# Binding a Bacteroides deaminase-reductase domain protein

The target was a bifunctional deaminase-reductase domain protein from Bacteroides, possibly a single domain of the full protein. Its site combined hydrophobic strand residues with surrounding helices and loops bearing aromatic and charged side chains. All structures and binding effects here were computed, and none was measured.

Target sequence: MRKIILYISATIDMQIASKEGTHKWLADYPNPDKKEYGWKEFYKDIDVLIMGGKTYRSIQNMGIGWPYGDKVSYVITRQNREASNDQLHFINEEWIEKIRELKKEEGKDIWLVGGSEILSVLLKEKLIDKMIIVQYPILLGPGIPLFQGNQEVSMWSIIRHRIYENGILYTEYSRH

Starting binder: DDDDDDDDELYEKLEEMFKKVLKAEDFKDDDNSEEFKFMKKDFKDFMKDGRKNDDNLDFVLYFLHLMLQFLWAQD

Modelled complex:
Amino acid sequence: MRKIILYISATIDMQIASKEGTHKWLADYPNPDKKEYGWKEFYKDIDVLIMGGKTYRSIQNMGIGWPYGDKVSYVITRQNREASNDQLHFINEEWIEKIRELKKEEGKDIWLVGGSEILSVLLKEKLIDKMIIVQYPILLGPGIPLFQGNQEVSMWSIIRHRIYENGILYTEYSRH
Amino acid sequence: DDDDDDDDELYEKLEEMFKKVLKAEDFKDDDNSEEFKFMKKDFKDFMKDGRKNDDNLDFVLYFLHLMLQFLWAQD
């Protein structure tokens, strides 16, 4: 069974971006020890990616080649204009059932790359198994919240936790 | 030990590029933007260097993740 994992940075008030596009809180936060806050260990255990069409187009618009070479990616989009191949699959109809099928396969875990709409649906369907939240000790105020829309109450256990010297909290949550 | 210094240099270059992107108040992922065009060229060069070394690739992909978080939060 594969787990679907969210890895994301957020503020104390669970914002992931400022409302007006000013992102000095992330860019200017001191990181003298050059930490990646568990990214390397997280990414090493991933062999499947799930993303929405906007996330896919953002990666494509960078013109850098597909950056996730040895991993298999699934793009959830109604604009299925590109041909799938072994590395990159485009799914439209019944994508939730396809995700359930992926979770039943043998292998490493699934990274939910983005975006907000897919996260909300996967949370509603109880398909997010783990959330890794890298929390910055910053109170941002009005911004773009990590959790959008009406979410049902759910219970989560902390299975790993680390406090970095620069005040960053790494917390790994597992769904009950 | 010397490998640690090389990792710090790449990290610092990526951090500097990332700060420029996130501080550009009019930044967009629009192909017509001159800032976006220059960012794509820089990031493409970092990807080339990252593909030569697994540790370098980890740094490049970490900063790509941070930039994607910025972009999909706009959705």
């Amino acid at each position: 069974m594969r787990k679907i994992i969210l890895y994301i940075s957020a503020t104390i008030d669970m914002q992931i971006a400022s409302k007006e596009g000013t992102h000095k809180w992330l860019a200017d936060y001191p990181n003298p020890d050059k930490k990646e806050y568990g990214w390397k260990e997280f990414y090493k255990d991933i062999d499947v990616l799930i993303m929405g069409g906007k996330t896919y187009r953002s990666i494509q618009n960078m013109g850098i080649g597909w950056p996730y070479g040895d991993k298999v990616s699934y793009v959830i989009t109604r604009q299925n204009r590109e041909a799938s191949n072994d590395q990159l699959h485009f799914i439209n109809e019944e994508w939730i059932e396809k995700i359930r099928e992926l979770k039943k396969e043998e292998g490493k875990d699934i990274w939910l790359v983005g975006g907000s709409e897919i996260l909300s649906v996967l949370l509603k369907e109880k398909l997010i198994d783990k959330m890794i939240i890298v929390q910055y000790p910053i109170l941002l105020g009005p911004g773009i919240p990590l959790f959008q829309g009406n979410q049902e109450v759910s219970m989560w256990s902390i299975i790993r936790h680390r406090i970095y010297e620069n005040g960053i909290l790494y917390t790994e949550y597992s769904r009950h | 030990d010397d490998d640690d210094d090389d990792d710090d240099e790449l990290y610092e270059k990526l951090e500097e590029m990332f700060k420029k992107v996130l501080k550009a108040e009019d930044f967009k992922d629009d192909d017509n933007s001159e800032e976006f065009k220059f960012m794509k060229k820089d990031f493409k060069d970092f990807m080339k260097d990252g593909r030569k070394n697994d540790d370098n690739l980890d740094f490049v992909l970490y900063f790509l993740h941070l930039m994607l978080q910025f972009l999909w939060a706009q959705d």

The binder was a 75-residue, three-helix minibinder. Each mutant was made from, and compared with, the best design up to that point, called the template. Edits always refer to binder positions.

## Helix 2 and the flanks of the site

The first mutant changed methionine 47 to tyrosine and phenylalanine 70 to threonine, and in the prediction it outbound the starting design. Binder Tyr47 lay against target Ile64 and Pro67, as methionine had, while Thr70 kept the contact with target His23. An aromatic ring can suit a proline surface, but the unchanged partners left the gain unexplained. This mutant became the template.

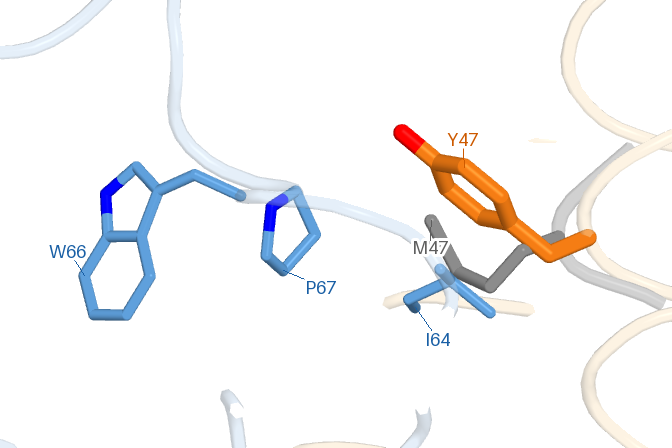
Methionine 47 to tyrosine near target Ile64, Trp66 and Pro67, with the old side chain gray, the new one orange and target residues blue. Only one of the repeated predictions is pictured each time, with dashes for its possible hydrogen bonds; the description keeps to bonds found in a majority of the models.

When glutamate 25 was changed to asparagine and lysine 40 to tryptophan, predicted binding went down. Binder Asn25 left target Thr22 and only grazed Gly21. Binder Trp40 stayed against target Met62 but lost lysine's hydrogen bond to the Asn61 backbone, and neighboring binder residues also lost touch with Met62. The bulky ring may have disturbed that packing.

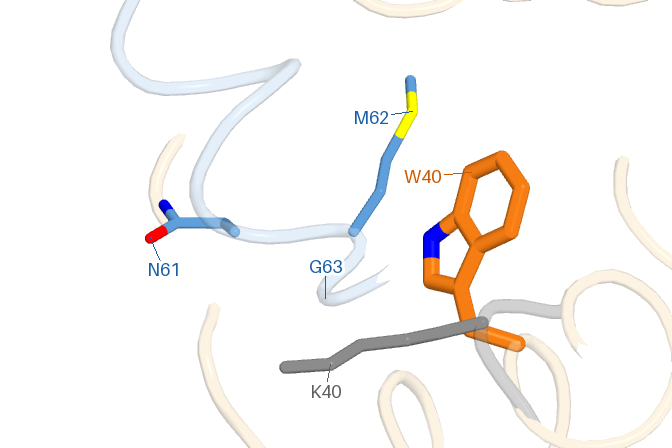
Lysine 40 to tryptophan beside target Asn61, Met62 and Gly63.

The next mutant combined tyrosine 11 to phenylalanine, phenylalanine 36 to isoleucine, tyrosine 62 to glutamine and glutamine 69 to methionine, and was predicted to bind far worse than the template. No reliable pose emerged. The edits removed groups that had hydrogen-bonded to target Asn31 and the Ser9 backbone, along with rings that had rested on Met62 and Trp39. Any of these losses could have mattered.

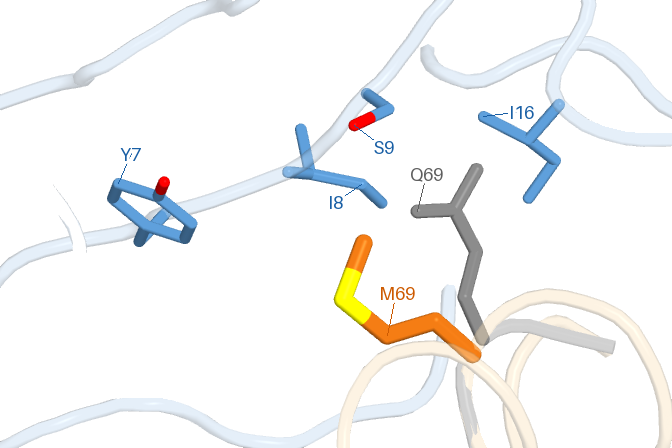
Glutamine 69 to methionine with target Tyr7, Ile8, Ser9 and Ile16.

## The faces of helices 1 and 3

With leucine 22 to tryptophan and leucine 64 to tryptophan in place, the modelled binder underperformed the template. Binder Trp22 kept target His23 but gave up Leu26 and Ala27. Binder Trp64 reached target Ile59, Met62 and Ile64 and hydrogen-bonded to Tyr68, yet binder Tyr47 lost its contact with Ile64. The larger rings perhaps displaced packing that already fitted.

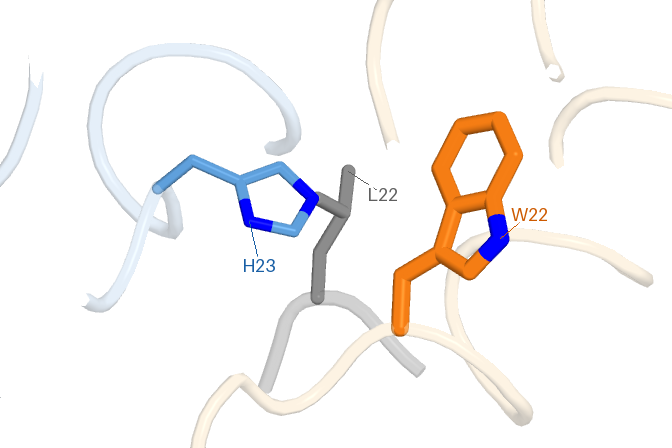
Leucine 22 to tryptophan at target His23, with the old binder laid onto the new pose.

Changing tyrosine 62 to glutamine and alanine 73 to serine lowered computed binding. Binder Gln62 still met target Glu36 and Trp39, and Ser73 still met Ile144. The partners did not explain the decline, though both edits set more polar side chains against nonpolar surfaces.

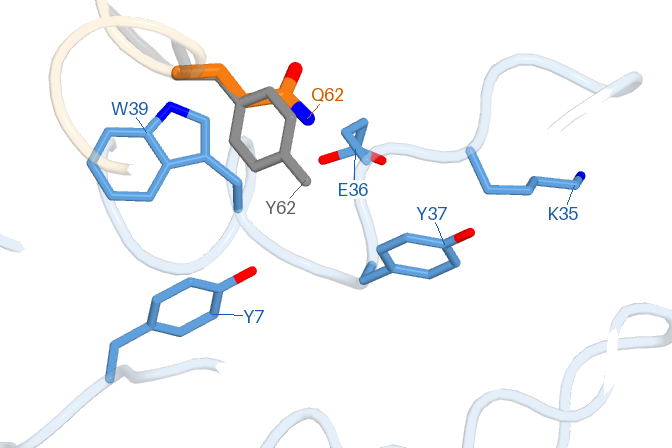
Tyrosine 62 to glutamine among target Lys35, Glu36, Tyr37 and Trp39.

Next to the template, a mutant with leucine 64 to phenylalanine and leucine 68 to tyrosine bound far worse in the model. Binder Phe64 kept target Pro67 and traded Tyr68 for Met62. Binder Tyr68 lost leucine's packing against target Thr55 and Ile59 and merely brushed Ser58. This stretch seemed to lack room for rings, although neither edit was tested alone.

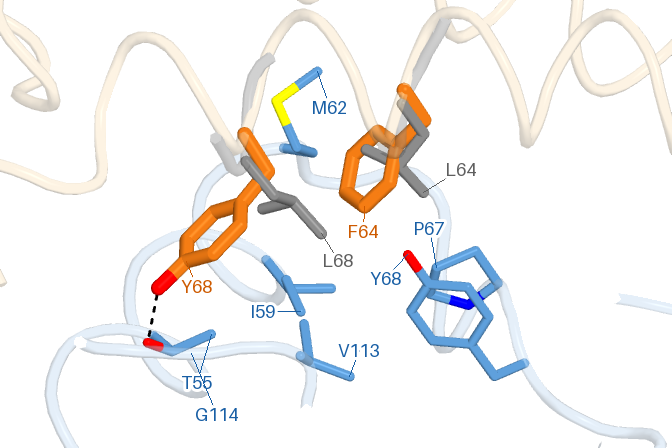
Leucine 64 to phenylalanine and leucine 68 to tyrosine near target Thr55, Ile59, Met62, Pro67 and Tyr68.

With aspartate 58 to serine and leucine 68 to isoleucine, predicted binding roughly matched the template, which was retained. Binder Ser58 stayed against target Lys40 and added a hydrogen bond to Glu36. Binder Ile68 lost target Thr55 but held Ile59, suggesting that a leucine-sized aliphatic side chain sufficed there.

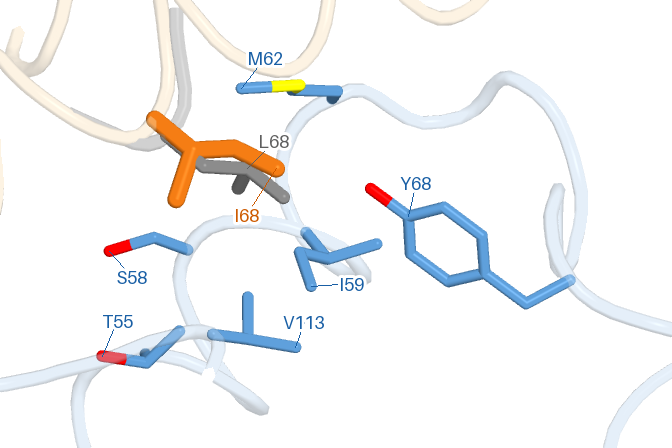
Leucine 68 to isoleucine near target Thr55, Ser58, Ile59 and Met62.

When leucine 22 was changed to isoleucine and phenylalanine 36 to tyrosine, computed binding went up. Binder Ile22 kept target His23 and Ala27 and exchanged Leu26 for Lys24, while binder Leu66 picked up Leu26. Binder Tyr36 made no lasting target contact, whereas phenylalanine had touched Asn61 and Met62. Repacking along helix 1 was one plausible source of the gain. This mutant became the template.

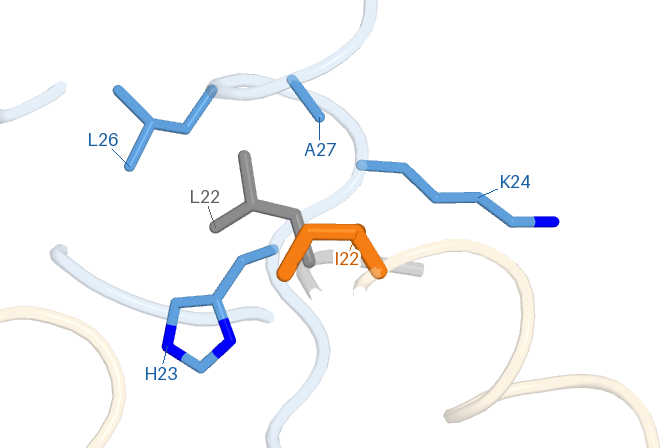
Leucine 22 to isoleucine with target His23, Lys24, Leu26 and Ala27.

## Around target Glu36 and Trp39

A mutant with glutamate 12 to aspartate and tyrosine 62 to phenylalanine was predicted to bind about as well as the template, and was not carried forward. The shorter binder Asp12 lost its packing on target Lys34 but kept the salt bridge. Binder Phe62 preserved contact with target Glu36 and Trp39, so the hydroxyl appeared dispensable.

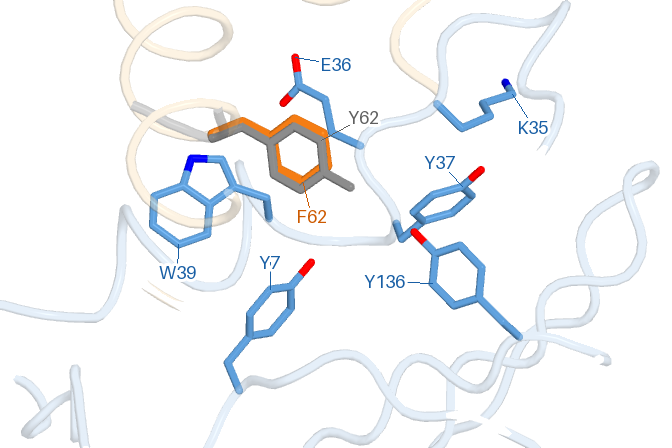
Tyrosine 62 to phenylalanine near target Tyr7, Glu36, Trp39 and Tyr136.

With lysine 23 to histidine, aspartate 58 to methionine, phenylalanine 59 to histidine and alanine 73 to histidine, the modelled binder outbound the template. Binder His23 engaged target Lys24 and hydrogen-bonded to Asp28, where lysine had no longer held a steady contact. Binder Met58 kept target Lys40, extended to Tyr43 and made a backbone hydrogen bond with Trp39. Binder His59 added a hydrogen bond to its contact with target Glu36, and His73 remained against Ile144. Pairing donors with acids and covering an aromatic surface could both have helped, but no edit was isolated. All were carried into the new template.

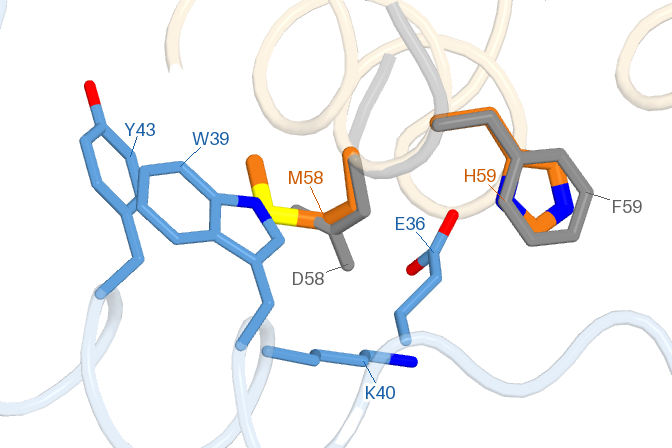
Aspartate 58 to methionine and phenylalanine 59 to histidine with target Glu36, Trp39, Lys40 and Tyr43.

Changing lysine 19 to glutamine and tyrosine 62 to glycine sent predicted binding sharply down, and the model could not place the binder reliably. Binder Lys19 had touched target Ala27. Glycine removed the ring covering target Glu36 and Trp39 and also tends to destabilize helices, making it the likelier cause.

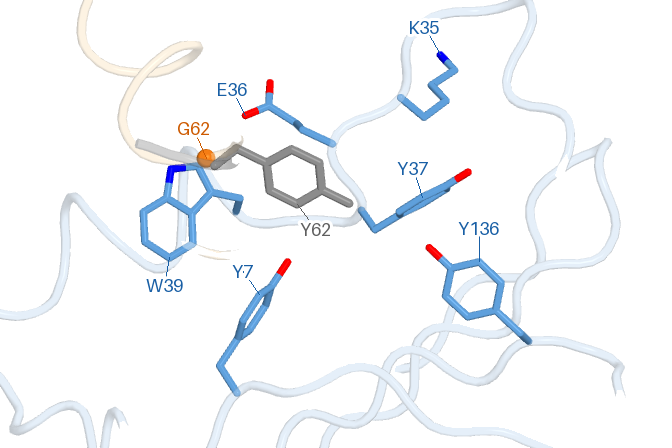
Tyrosine 62 to glycine near target Tyr7, Glu36, Trp39 and Tyr136.

Another mutant carried aspartate 26 to glutamate, aspartate 55 to glutamate, leucine 61 to tryptophan and threonine 70 to histidine, and its computed binding was far worse than the template's. Binder Glu26 lost the salt bridge to target Lys24, while Glu55 kept the one to Lys40. Binder Trp61 spread beyond target Trp39 and Tyr43 to Pro67, Tyr68 and Asp70. Binder His70 moved from target His23 to Gly21, and binder Glu25 lost its hydrogen bonds to His23. Crowding by the larger side chains may have outweighed the added reach.

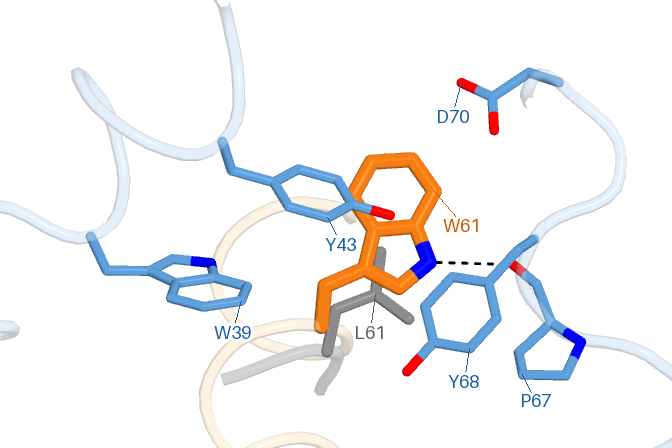
Leucine 61 to tryptophan among target Trp39, Tyr43, Pro67, Tyr68 and Asp70.

## The C-terminus and the rim

With lysine 40 to glutamine and aspartate 75 to asparagine, predicted binding stayed about level, and the template stood. Binder Gln40 lost target Met62 but kept the hydrogen bond to the Asn61 backbone. Binder Asn75 retained a hydrogen bond to target Thr55 while losing those to the backbone of Gly52, Lys54 and Thr55. Such backbone clusters often suit a carboxylate, but here the charge seemed optional.

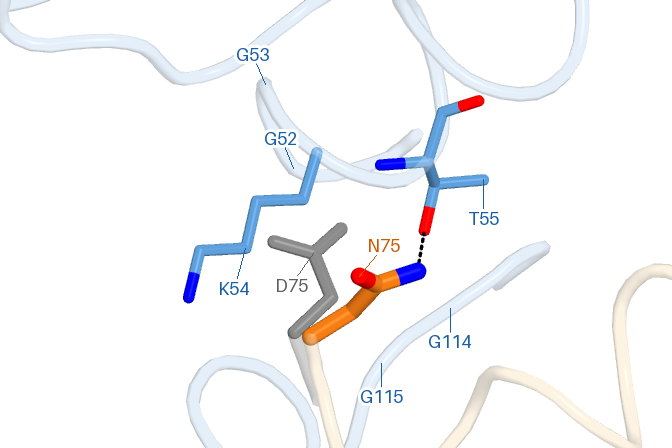
Aspartate 75 to asparagine near target Gly52, Gly53, Lys54 and Thr55.

Combining tyrosine 11 to lysine, glutamate 35 to proline, histidine 59 to phenylalanine and aspartate 75 to asparagine reduced modelled binding. Binder Lys11 lost hydrogen bonds to target Asn31 and the Lys35 backbone, leaving a positive charge against Lys34, and binder Glu12 lost its salt bridge there. Binder Phe59 could not hydrogen-bond to target Glu36. Position 35 had no steady contact before or after, though proline could have strained helix 2. Binder Asn75 behaved as in the previous mutant, so the other edits were likelier causes.

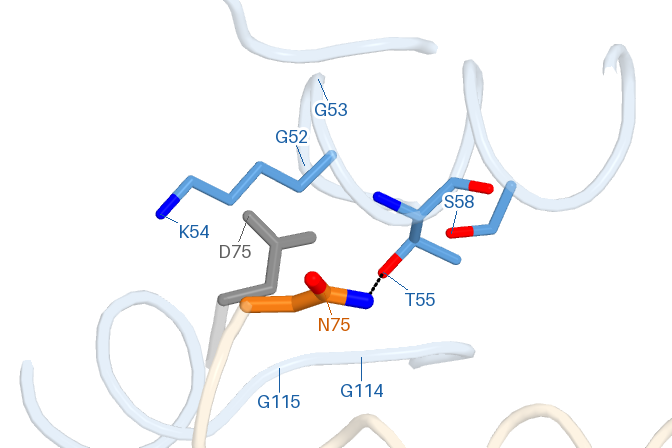
Aspartate 75 to asparagine with target Gly52, Lys54, Thr55 and Ser58.

Next to the template, a mutant with aspartate 26 to serine and lysine 40 to leucine bound about equally well in the prediction, and was set aside. Binder Ser26 lost the salt bridge to target Lys24. Binder Leu40 lost the hydrogen bond to target Asn61 and scarcely reached Met62. Neither polar contact appeared essential, so losing them probably did not by itself explain the earlier declines.

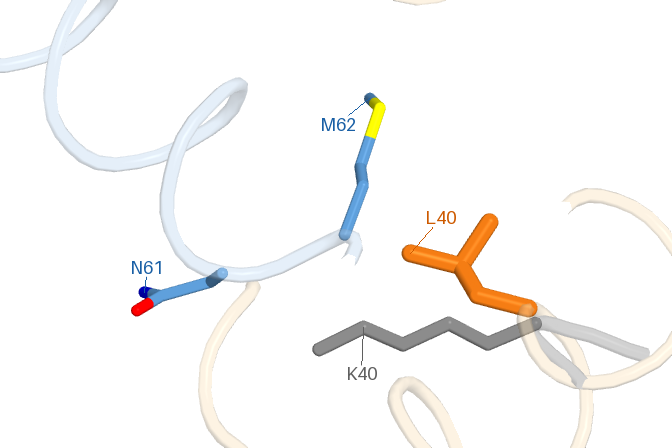
Lysine 40 to leucine beside target Asn61 and Met62.

## The whole interface

The best design carried Ile22, His23, Tyr36, Tyr47, Met58, His59, Thr70 and His73. It was predicted to bind far better than the start, with a confidently modelled interface.

Final binder: DDDDDDDDELYEKLEEMFKKVIHAEDFKDDDNSEEYKFMKKDFKDFYKDGRKNDDNLMHVLYFLHLMLQTLWHQD

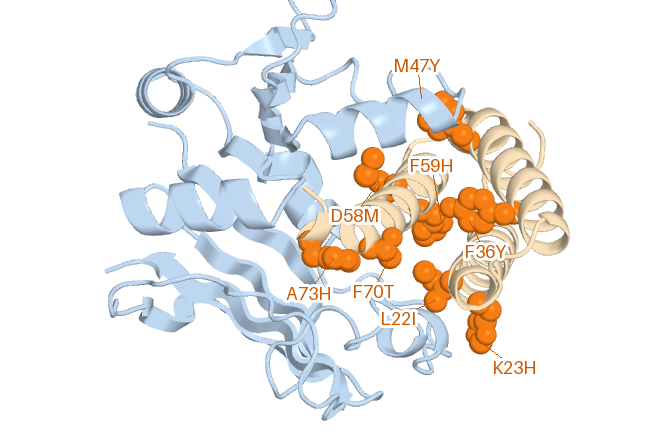
The final complex, with the target pale blue, the binder pale orange and side chains that differ from the start as orange spheres.

Helix 3 carried the center of the interface. Binder Trp72 lay among target Ile8, Ile16 and Leu112 to Ser116, binder His65 met target Tyr7, Trp39 and Trp111, and binder Gln69 bonded to the target Ser9 backbone. Trp72 and His65 were never edited, so their importance was inferred from contacts alone.

The predictions favored an aromatic ring at binder position 62, against target Trp39, and leucine-sized aliphatic side chains at 22, 61, 64 and 68. They also favored designs with binder Tyr47 over target Pro67, Met58 against target Tyr43, Tyr11 bonded to target Asn31, and histidines at 23 and 59 facing target Asp28 and Glu36. Binder positions 26, 40 and 75 tolerated some neutral replacements. Since edits always came in groups, the cautions are inferences too: the predictions favored avoiding glutamine or glycine at 62, lysine at 11, and bulky rings at 22, 40, 61, 64 and 68, even where a larger residue touched more of the target.